# A nanobody against an Actinomycetes enoyl-CoA hydratase

A glutamate stands out from one helix of this enoyl-CoA hydratase from Actinomycetes, with a second glutamate a turn away and small residues farther along the same face. A neighbouring helix presents histidines. The binder is a 114-residue nanobody (VHH). Every structure and outcome here is computed rather than measured, so read each effect on binding as a prediction.

Target sequence: MADSAADQPHLLVTRDGPVLNVTFNRPHRLNAATAEMEEGIVGACATANTDETIRVVAFSGTTGTRPSFMAGADLDTFTELDTAEAVLEVEQHSEHTLAAIEGLRVPAVAVLDGPVIGQGALIAASCDILLAGPDVRFGFPIARTVGNCLTTRNLTRVTDLVGIPAAKSMIMRAKLFGTAELAQTGALSAVADSHAGLRELAGTVTAEIAALAPLTLSNTKRSLVRMREPGATNEDLVVQCYLSRDAREAAAAFREKRPAQWLGR

Starting design: QVQLVETGGGLVQPGGSLRLSCTASGFPFIYIRNTWYRQAPGKQRELVAVIRGYRGRTNYTDSVRGRFTISRDNTKNMVYLQMNSLKPEDTAVYYCNVSGLLSWGQGTQVTVSS

The two are predicted to dock like this:
Amino acid sequence: MADSAADQPHLLVTRDGPVLNVTFNRPHRLNAATAEMEEGIVGACATANTDETIRVVAFSGTTGTRPSFMAGADLDTFTELDTAEAVLEVEQHSEHTLAAIEGLRVPAVAVLDGPVIGQGALIAASCDILLAGPDVRFGFPIARTVGNCLTTRNLTRVTDLVGIPAAKSMIMRAKLFGTAELAQTGALSAVADSHAGLRELAGTVTAEIAALAPLTLSNTKRSLVRMREPGATNEDLVVQCYLSRDAREAAAAFREKRPAQWLGR
Amino acid sequence: QVQLVETGGGLVQPGGSLRLSCTASGFPFIYIRNTWYRQAPGKQRELVAVIRGYRGRTNYTDSVRGRFTISRDNTKNMVYLQMNSLKPEDTAVYYCNVSGLLSWGQGTQVTVSS
């Protein structure tokens, strides 16, 4: 089988101990999303959900001539979307992908560098912890570039992350937020001053997350997703955490003045 | 839990045919890129065939081109490998894979014996 740049996988999935790295691999196209990438993201989420030794998933982009997280979707598909059925199918594929990230049993970390646009911004908004380099450009310039609109579910993801005024500015002014502007919305957990520093920061943060009580993290994430529905409750998740072996380990470790050993149960 | 299940292997004579099947249990996939690999005794796992994209563009390693055909049926969530004109060097355990899954199924043994 011939191996050429055109035949390279669009997504790389690798392990580093408890960290599953999901890396967008179209650097020559600024990592613009493809159906193959979305299929791969769903597969990576399934990998993380079935292997209890994976404690965190990190999303990043391969660097080409410059860093990029994901600069939108491959726009070639929009020239053939001329029926409601075709449009809904594309939206359902995207929704399936974003829901898979939100359904991870472990935290998802987005390592943002360079463009984070359209589908890239939606993927980032579906993650739990956002880290940014110095040159992030984040937004939805769809009123300038495509002429489409976001679903209400996607608008909820965006407004939960950046707030309604910032979301309106990103869409209605087609404004790309730089790292500093994005940080002011509260969306970023940490910022690095360089691209190399961002890789170091990602290593530190993923290691911190991997050392925490997994049920607490999982059930917090699931509860936050539930909160989108009116009247949702989470007593089952609260009880699961309090009755866990990890809760007993925490009490024992505190009394013995030692680090806790988390089992995730 | 997601699990890949390969079936259809067996013992055949040189020149014979087999049709391998693969499905993923545990949740539905949207099949965009699907692959078959094989691993012969004492060798590393190698890519055999790929089907890619909504239109199903295919490619093959040179040793099987013209003899093997990868296909899929998204309505049944099935990926297939039709193997014709089998040779002893095709003897291997065959595995399917989908994008993003790091785990492997048990595979299905193909033995071509003269």
């Amino acid at each position: 089988m011939a191996d050429s740049a055109a035949d390279q996988p669009h997504l790389l999935v690798t392990r580093d101990g408890p960290v599953l790295n999901v890396t967008f691999n179209r650097p020559h196209r600024l990592n613009a999303a493809t159906a193959e990438m979305e299929e791969g993201i769903v597969g990576a989420c399934a990998t993380a959900n079935t292997d209890e030794t994976i404690r965190v998933v990190a999303f990043s982009g391969t660097t080409g001539t410059r860093p990029s997280f994901m600069a939108g979707a491959d726009l070639d598909t929009f020239t053939e979307l001329d029926t409601a059925e075709a449009v809904l199918e594309v939206e359902q594929h995207s929704e399936h992908t974003l829901a898979a990230i939100e359904g991870l049993r472990v935290p998802a970390v987005a390592v943002l560098d360079g463009p984070v646009i359209g589908q890239g911004a939606l993927i980032a908004a579906s993650c739990d912890i956002l880290l940014a380099g110095p040159d992030v450009r984040f937004g939805f310039p769809i009123a300038r570039t495509v002429g489409n609109c976001l679903t209400t579910r996607n608008l909820t993801r965006v407004t939960d992350l950046v707030g309604i005024p910032a979301a309106k500015s990103m869409i209605m002014r087609a404004k790309l937020f730089g790292t500093a502007e994005l940080a002011q919305t509260g969306a970023l957990s940490a910022v690095a001053d360089s691209h190399a520093g961002l890789r170091e920061l990602a290593g530190t943060v993923t290691a911190e997350i991997a050392a925490l009580a997994p049920l607490t993290l999982s059930n917090t994430k699931r509860s936050l997703v539930r909160m989108r529905e009116p009247g949702a409750t989470n007593e089952d998740l609260v009880v699961q955490c309090y009755l866990s072996r990890d809760a007993r380990e925490a009490a024992a470790a505190f009394r013995e003045k030692r680090p806790a050993q988390w089992l995730g149960r | 839990q997601v699990q890949l299940v390969e079936t259809g292997g067996g013992l055949v004579q040189p020149g014979g045919s087999l049709r391998l099947s693969c499905t993923a249990s545990g949740f539905p996939f949207i099949y965009i890129r699907n692959t078959w690999y094989r691993q012969a005794p004492g060798k590393q796992r190698e890519l055999v065939a790929v089907i890619r994209g909504y239109r199903g563009r295919t490619n093959y390693t040179d040793s099987v081109r013209g003899r093997f055909t990868i296909s899929r049926d998204n309505t049944k969530n099935m990926v297939y490998l039709q193997m014709n004109s089998l040779k002893p060097e095709d003897t291997a355990v065959y595995y399917c894979n989908v994008s993003g899954l790091l785990s492997w199924g048990q595979g299905t043994q193909v033995t071509v014996s003269s």

Numbering runs sequentially along each chain and follows no antibody scheme. In the starting model, the binder's CDR1 lies over that glutamate, target E39, and its neighbour E36. CDR2 arginines reach target D7, E36 and E80, while CDR3 sits by target V13 and T47. Each trial makes substitutions in the current lead, initially the starting design.

## Trial 1: P28M/R52K/L101N

The modelled verdict on P28M/R52K/L101N is a large loss in affinity. In the lead, CDR2 residue R52 forms a salt bridge with target E36 and hydrogen bonds to the backbone of D7 and Q8. Binder P28 only grazes target H96, and L101 skims G43, A46 and T47. Lysine keeps the charge but offers fewer hydrogen-bonding directions. The variant has no reliable placement, however, and no single substitution can be blamed.

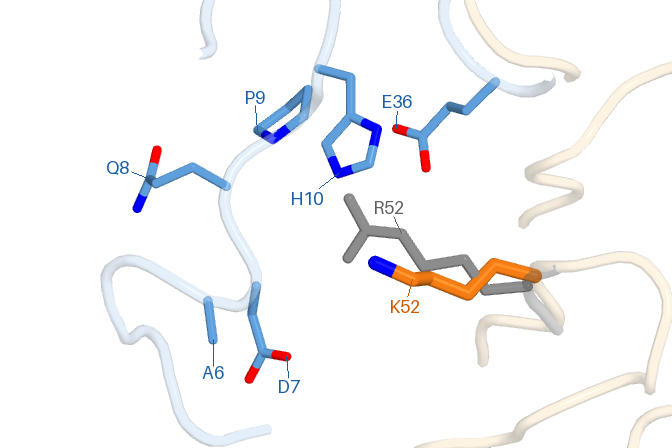
R52K laid onto the earlier pose near target D7, Q8 and E36, with the old side chain gray, the new one orange and target residues blue. Here and below, any dashes link polar atoms that lie close in one sampled model; the text goes by what most predictions agree on, which may be fewer bonds.

## Trial 2: I30R

The I30R variant is predicted to bind the target far worse. CDR1 residue I30 rests against target H93, and with arginine there the model finds no dependable binding position. A long, charged side chain may fit poorly in this particular loop arrangement. The starting design remains the lead.

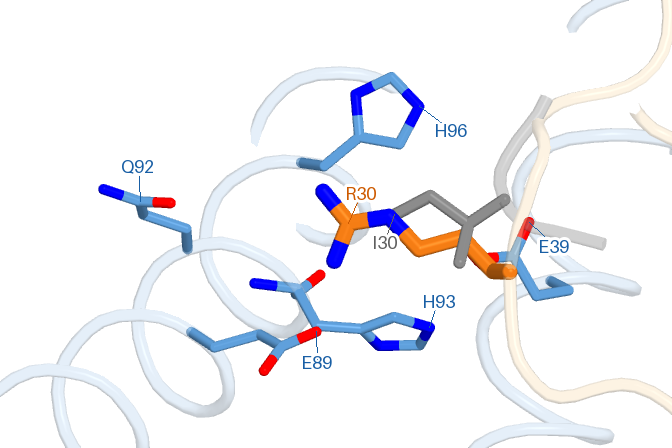
I30R with target E39, H93 and H96.

## Trial 3: F27G/I32L/R52N

Versus the current lead, F27G/I32L/R52N is expected to bind far worse. In CDR1, F27 covers target V42, while I32 lies along A35, E36 and E39. Glycine removes the ring, leucine moves the side-chain branch, and asparagine gives up R52's charge pairing with target E36. Any of these could contribute, as the variant cannot be placed with confidence.

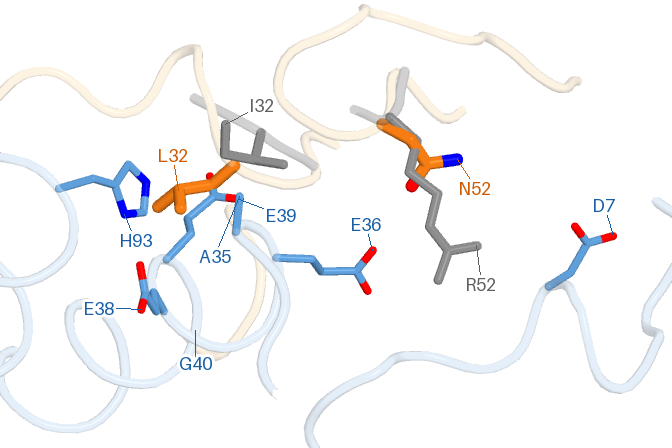
I32L and R52N laid onto the earlier pose near target D7, A35, E36 and E39.

## Trial 4: I30R/I32V/R52D

With I30R/I32V/R52D, predicted binding gets better, and this becomes the current lead. The nanobody shifts on the target. V32 meets target V42, a good nonpolar match, taking over from F27 and leaving I32's old site. R30 only brushes target H96, while binder Y31 settles against H93. Framework Q1 trades packing for a backbone hydrogen bond with target T50, which V2 now also touches.

There are apparent costs: binder R33 loses its backbone hydrogen bond to target E39, and D52 abandons R52's contacts to sit near the like-charged E39. The gain belongs to the combination, perhaps through the new pose, since I30R alone scored as a large predicted loss.

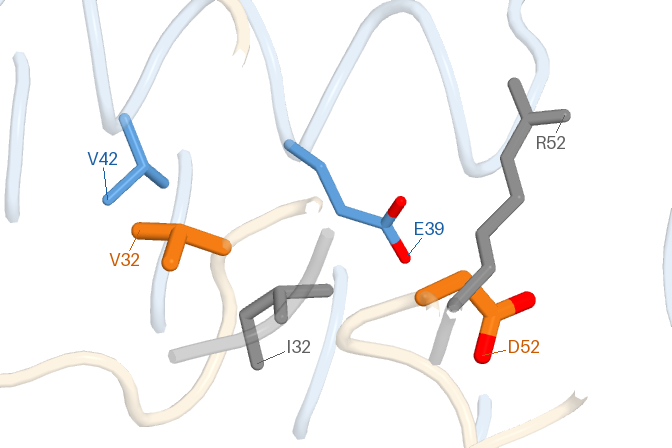
R52D and I32V near target E39 and V42, with the old binder laid onto the new pose.

## Trial 5: Y31N/V32R/D52K

In the models, Y31N/V32R/D52K strongly disfavors complex formation, leaving no trustworthy pose. Asparagine removes the ring that binder Y31 lays against target H93 and H96, and arginine puts bulk and charge where V32 meets target V42. D52K should relieve repulsion from target E39, but any such benefit does not rescue the set.

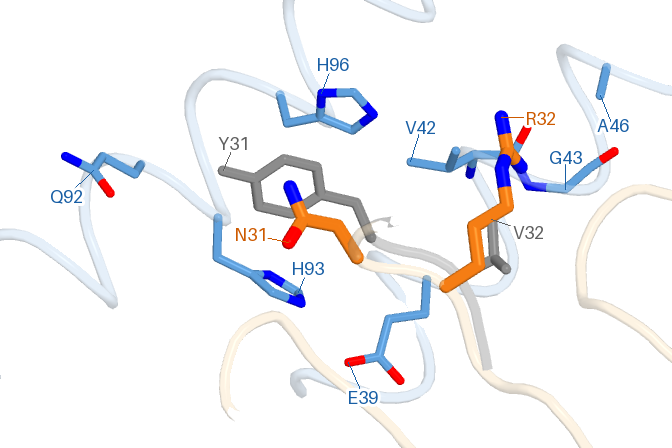
Y31N and V32R laid onto the earlier pose near target V42, H93 and H96.

## Trial 6: R33K

For R33K, the prediction is a large drop in affinity. In the current lead, CDR1 residue R33 lies against target E36 and E39 and forms salt bridges with both. The lysine variant has no convincing docking position despite keeping the charge. This suggests that arginine's reach and broad, flat guanidinium group matter beside these carboxylates.

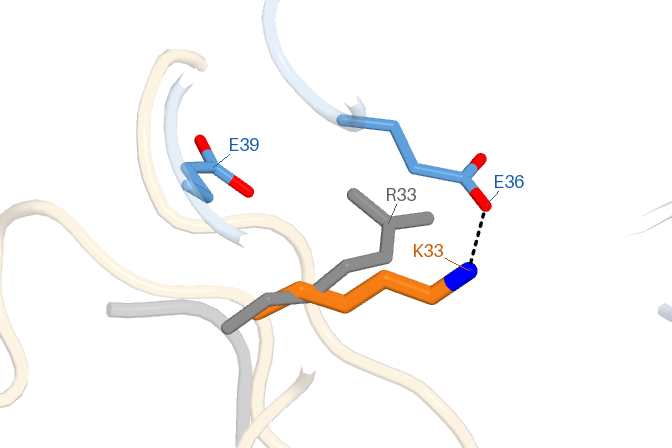
R33K with target E36 and E39.

## Trial 7: R33E/G53F/L101T

The R33E/G53F/L101T variant is computed to bind much more weakly, and its placement is unresolved. R33E points a negative charge at target E36 and E39. G53F adds a ring where the CDR2 backbone hydrogen bonds to E39, and L101T shortens a side chain resting on target A46 and T47. Charge reversal is a plausible cause, though it is not isolated here.

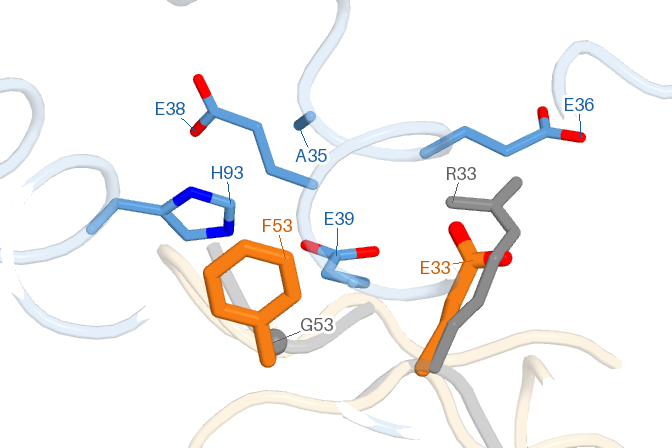
R33E and G53F laid onto the earlier pose near target A35, E36 and E39.

## Trial 8: F27Y

Against the current lead, F27Y is modelled to bind far worse. The binder's F27 ring now sits on target A46, and adding a hydroxyl leaves the complex without a credible pose. The polar tip may lack room or a hydrogen-bond partner on this small nonpolar patch.

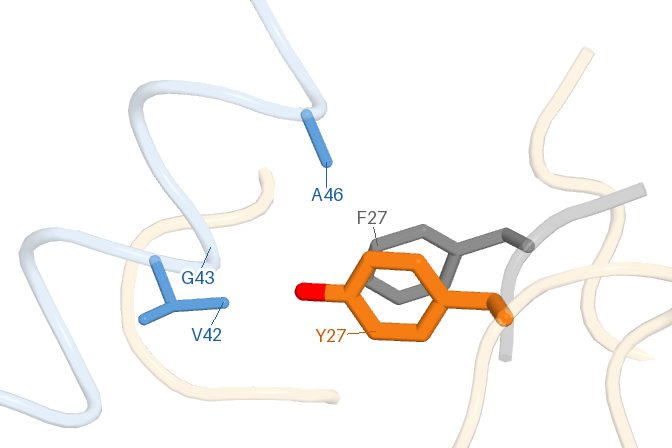
F27Y with target V42, G43 and A46.

## Trial 9: N59K/S99G/L102P

For N59K/S99G/L102P, expected binding gets much worse, and the model cannot settle on a position. CDR2 residue N59 has no lasting target contact, and CDR3 residue S99 only skims the helix around target G40 and G43. L102 has more to lose, nestling against target V13, L20 and T47. Proline would shrink that nonpolar contact and constrain the backbone, making it a likely but unproven contributor.

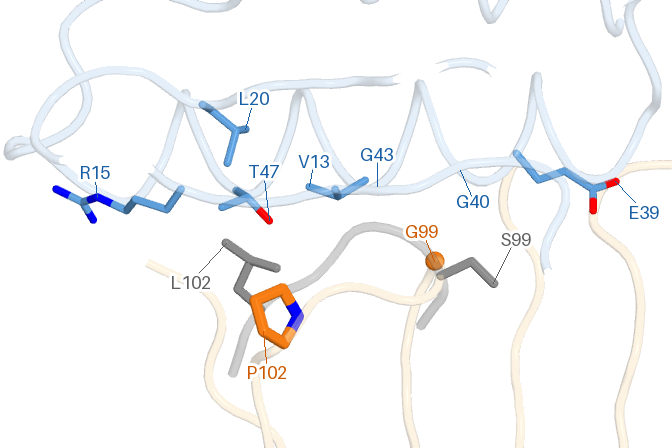
L102P and S99G laid onto the earlier pose near target V13, L20, G40 and T47.

## Trial 10: F27P/S99T/L101A

F27P/S99T/L101A is predicted to disfavor complex formation heavily. Binder F27 and L101 both cover target A46, with L101 also reaching T47, and both become smaller. Threonine adds a branch where S99 passes close to target G40 and G43. Lost coverage or crowding could explain the result, but no reliable pose is available to distinguish them.

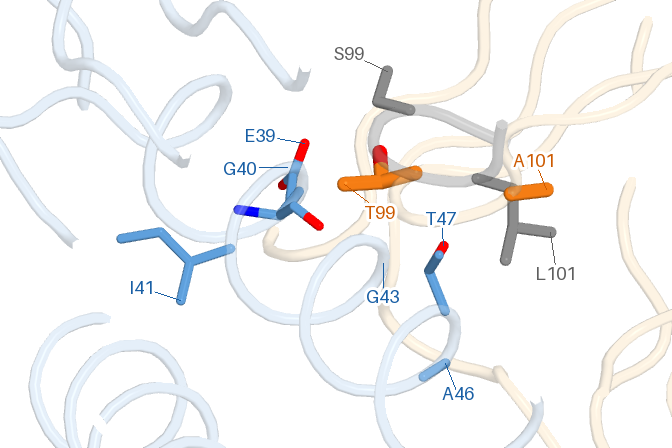
S99T and L101A laid onto the earlier pose near target G40, G43, A46 and T47.

## Trial 11: G100A

The computed effect of G100A is a steep loss in affinity. The backbone of CDR3 residue G100 hydrogen bonds to target T47, and one added methyl group leaves the nanobody without a well-defined placement. There may be no room for a side chain against the helix, or the loop may need a backbone shape that favors glycine.

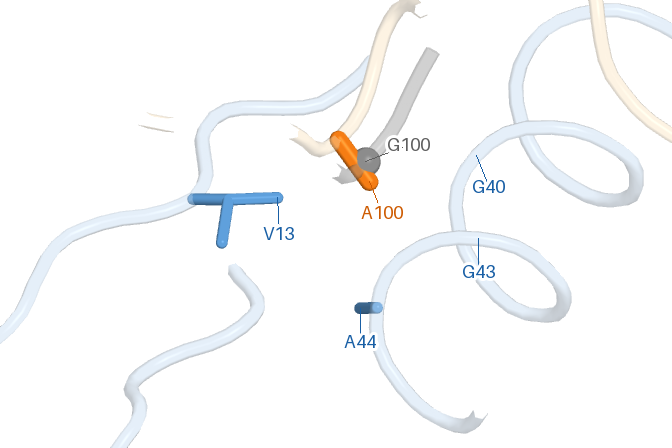
G100A with target V13, G40, G43 and A44.

## Trial 12: R30L

The R30L variant is predicted to bind the target better and becomes the current lead. Where R30 merely brushed target H96, the L30 backbone hydrogen bonds to it, and binder Y31 gains a hydrogen bond to target Q92. In exchange, R33 loses its salt bridge with target E39, and Y54 loses contact with target F78 and T79. Because the new bond at position 30 uses the backbone, leucine probably acts by adjusting how CDR1 sits.

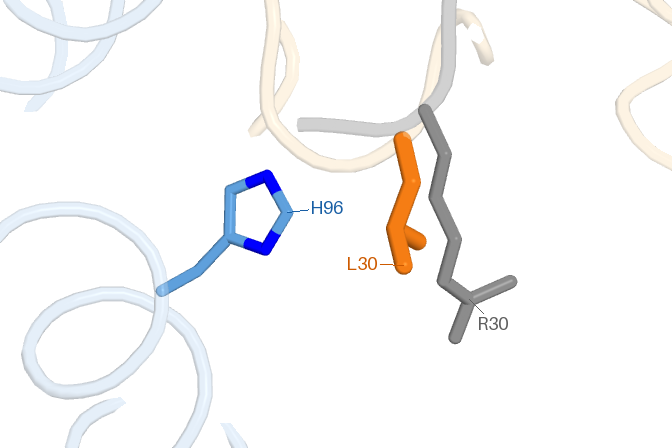
R30L with target H96.

## Trial 13: F29L/L30R/N34T

Compared with the current lead, F29L/L30R/N34T is expected to bind far worse. Binder positions 29 and 34 make no persistent target contact before or after. The restored R30 lacks L30's hydrogen bond to target H96, and Y31 no longer rests on target Q92. CDR1 seems to loosen from the histidine-bearing helix, though the substitutions' roles cannot be separated.

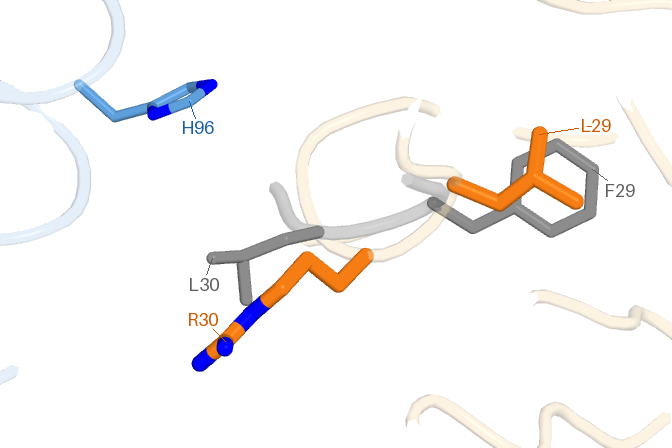
L30R and F29L with target H96.

## Trial 14: F29L

With F29L alone, modelled binding gets much worse. Neither side chain holds a steady target contact, yet neighbouring L30 loses its backbone hydrogen bond to target H96. The effect is presumably indirect: in this version of CDR1, phenylalanine may support the loop's shape from within. The R30L design stays the lead.

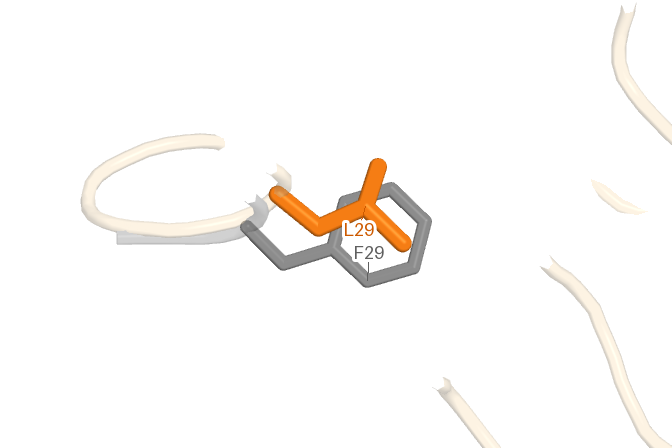
F29L, with no target residue close enough to be drawn.

## Trial 15: P28D/F29L/L30R

P28D/F29L/L30R is computed to favor complex formation, and it becomes the current lead. D28 grazes target H96 where P28 had no stable contact, and L29 stays off the target. R30 gives up the H96 hydrogen bond and lightly touches target E39 and H93. Binder Y31 leaves target Q92, while D52 no longer sits close to the like-charged E39.

Less repulsion may help, and replacing proline may let the loop accommodate L29, but the contacts do not clearly explain the gain. Trial 13 shares F29L/L30R, which points toward P28D, although N34T also differs and prevents a clean attribution.

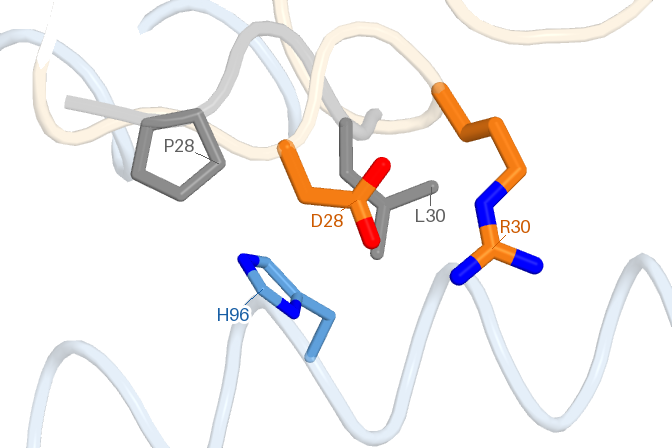
L30R and P28D with target H96.

## Trial 16: R55I/L101S/L102N

The forecast for R55I/L101S/L102N is a large loss in affinity, with no dependable pose. R55I removes CDR2's salt bridge to target E80. In CDR3, smaller polar residues replace L101, which covers target A46, and L102, which lies against V13 and T47. Both charge pairing and nonpolar burial are likely to suffer, so the substitutions are not kept.

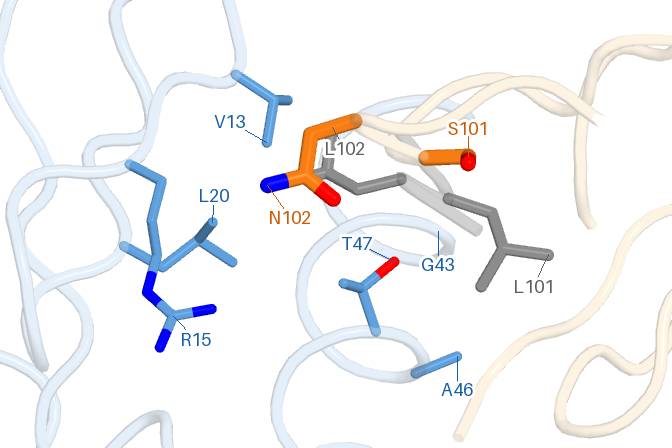
L102N and L101S laid onto the earlier pose near target V13, L20, A46 and T47.

## The best design

The trial 15 design is the best overall, carrying P28D/F29L/I30R/I32V/R52D relative to the start. Its predicted binding is far better than the starting design's, and its interface is modelled with confidence.

Final sequence: QVQLVETGGGLVQPGGSLRLSCTASGFDLRYVRNTWYRQAPGKQRELVAVIDGYRGRTNYTDSVRGRFTISRDNTKNMVYLQMNSLKPEDTAVYYCNVSGLLSWGQGTQVTVSS

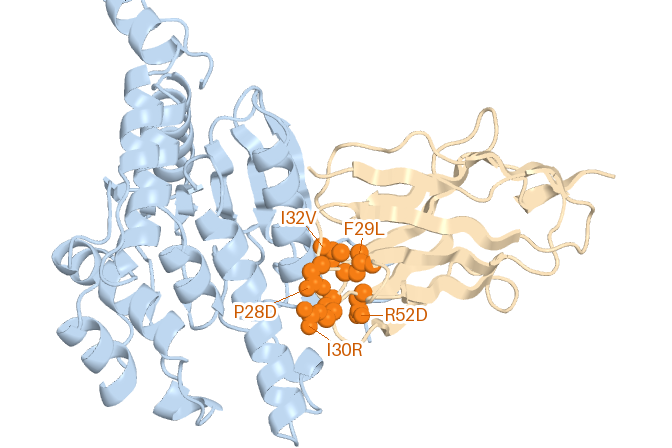
The whole final complex, with the target pale blue, the binder pale orange and the side chains that differ from the start as orange spheres.

## What this target wants from a binder

At the acidic centre, the predictions favor arginine at binder position 33, touching target E36 and E39 and forming a salt bridge with E36. The backbones of binder G53 and Y54 hydrogen bond to E39, and R55 pairs with target E80. Positive charge is not required throughout, since the best design has aspartate at 52.

Around that centre, the models favor nonpolar and aromatic coverage. Binder F27 and V32 cover target V42, F27 and L101 cover A46, and L102 meets V13 and T47. Binder Y31 lies against target H93 and H96, and Y54 against A35, E89, V90 and H93. Glycine at 100 suits CDR3's close approach, where the backbones of G100 and L102 hydrogen bond to target T47.

The clearest things to avoid are R33K, F27Y and G100A, each a large predicted loss on its own. Shrinking the CDR3 leucines or making them polar also fares poorly in the models, though only tested alongside other changes. Binder positions 28 to 30 are best judged together with their surroundings: I30R and F29L each lower predicted binding alone, yet both appear in the best design.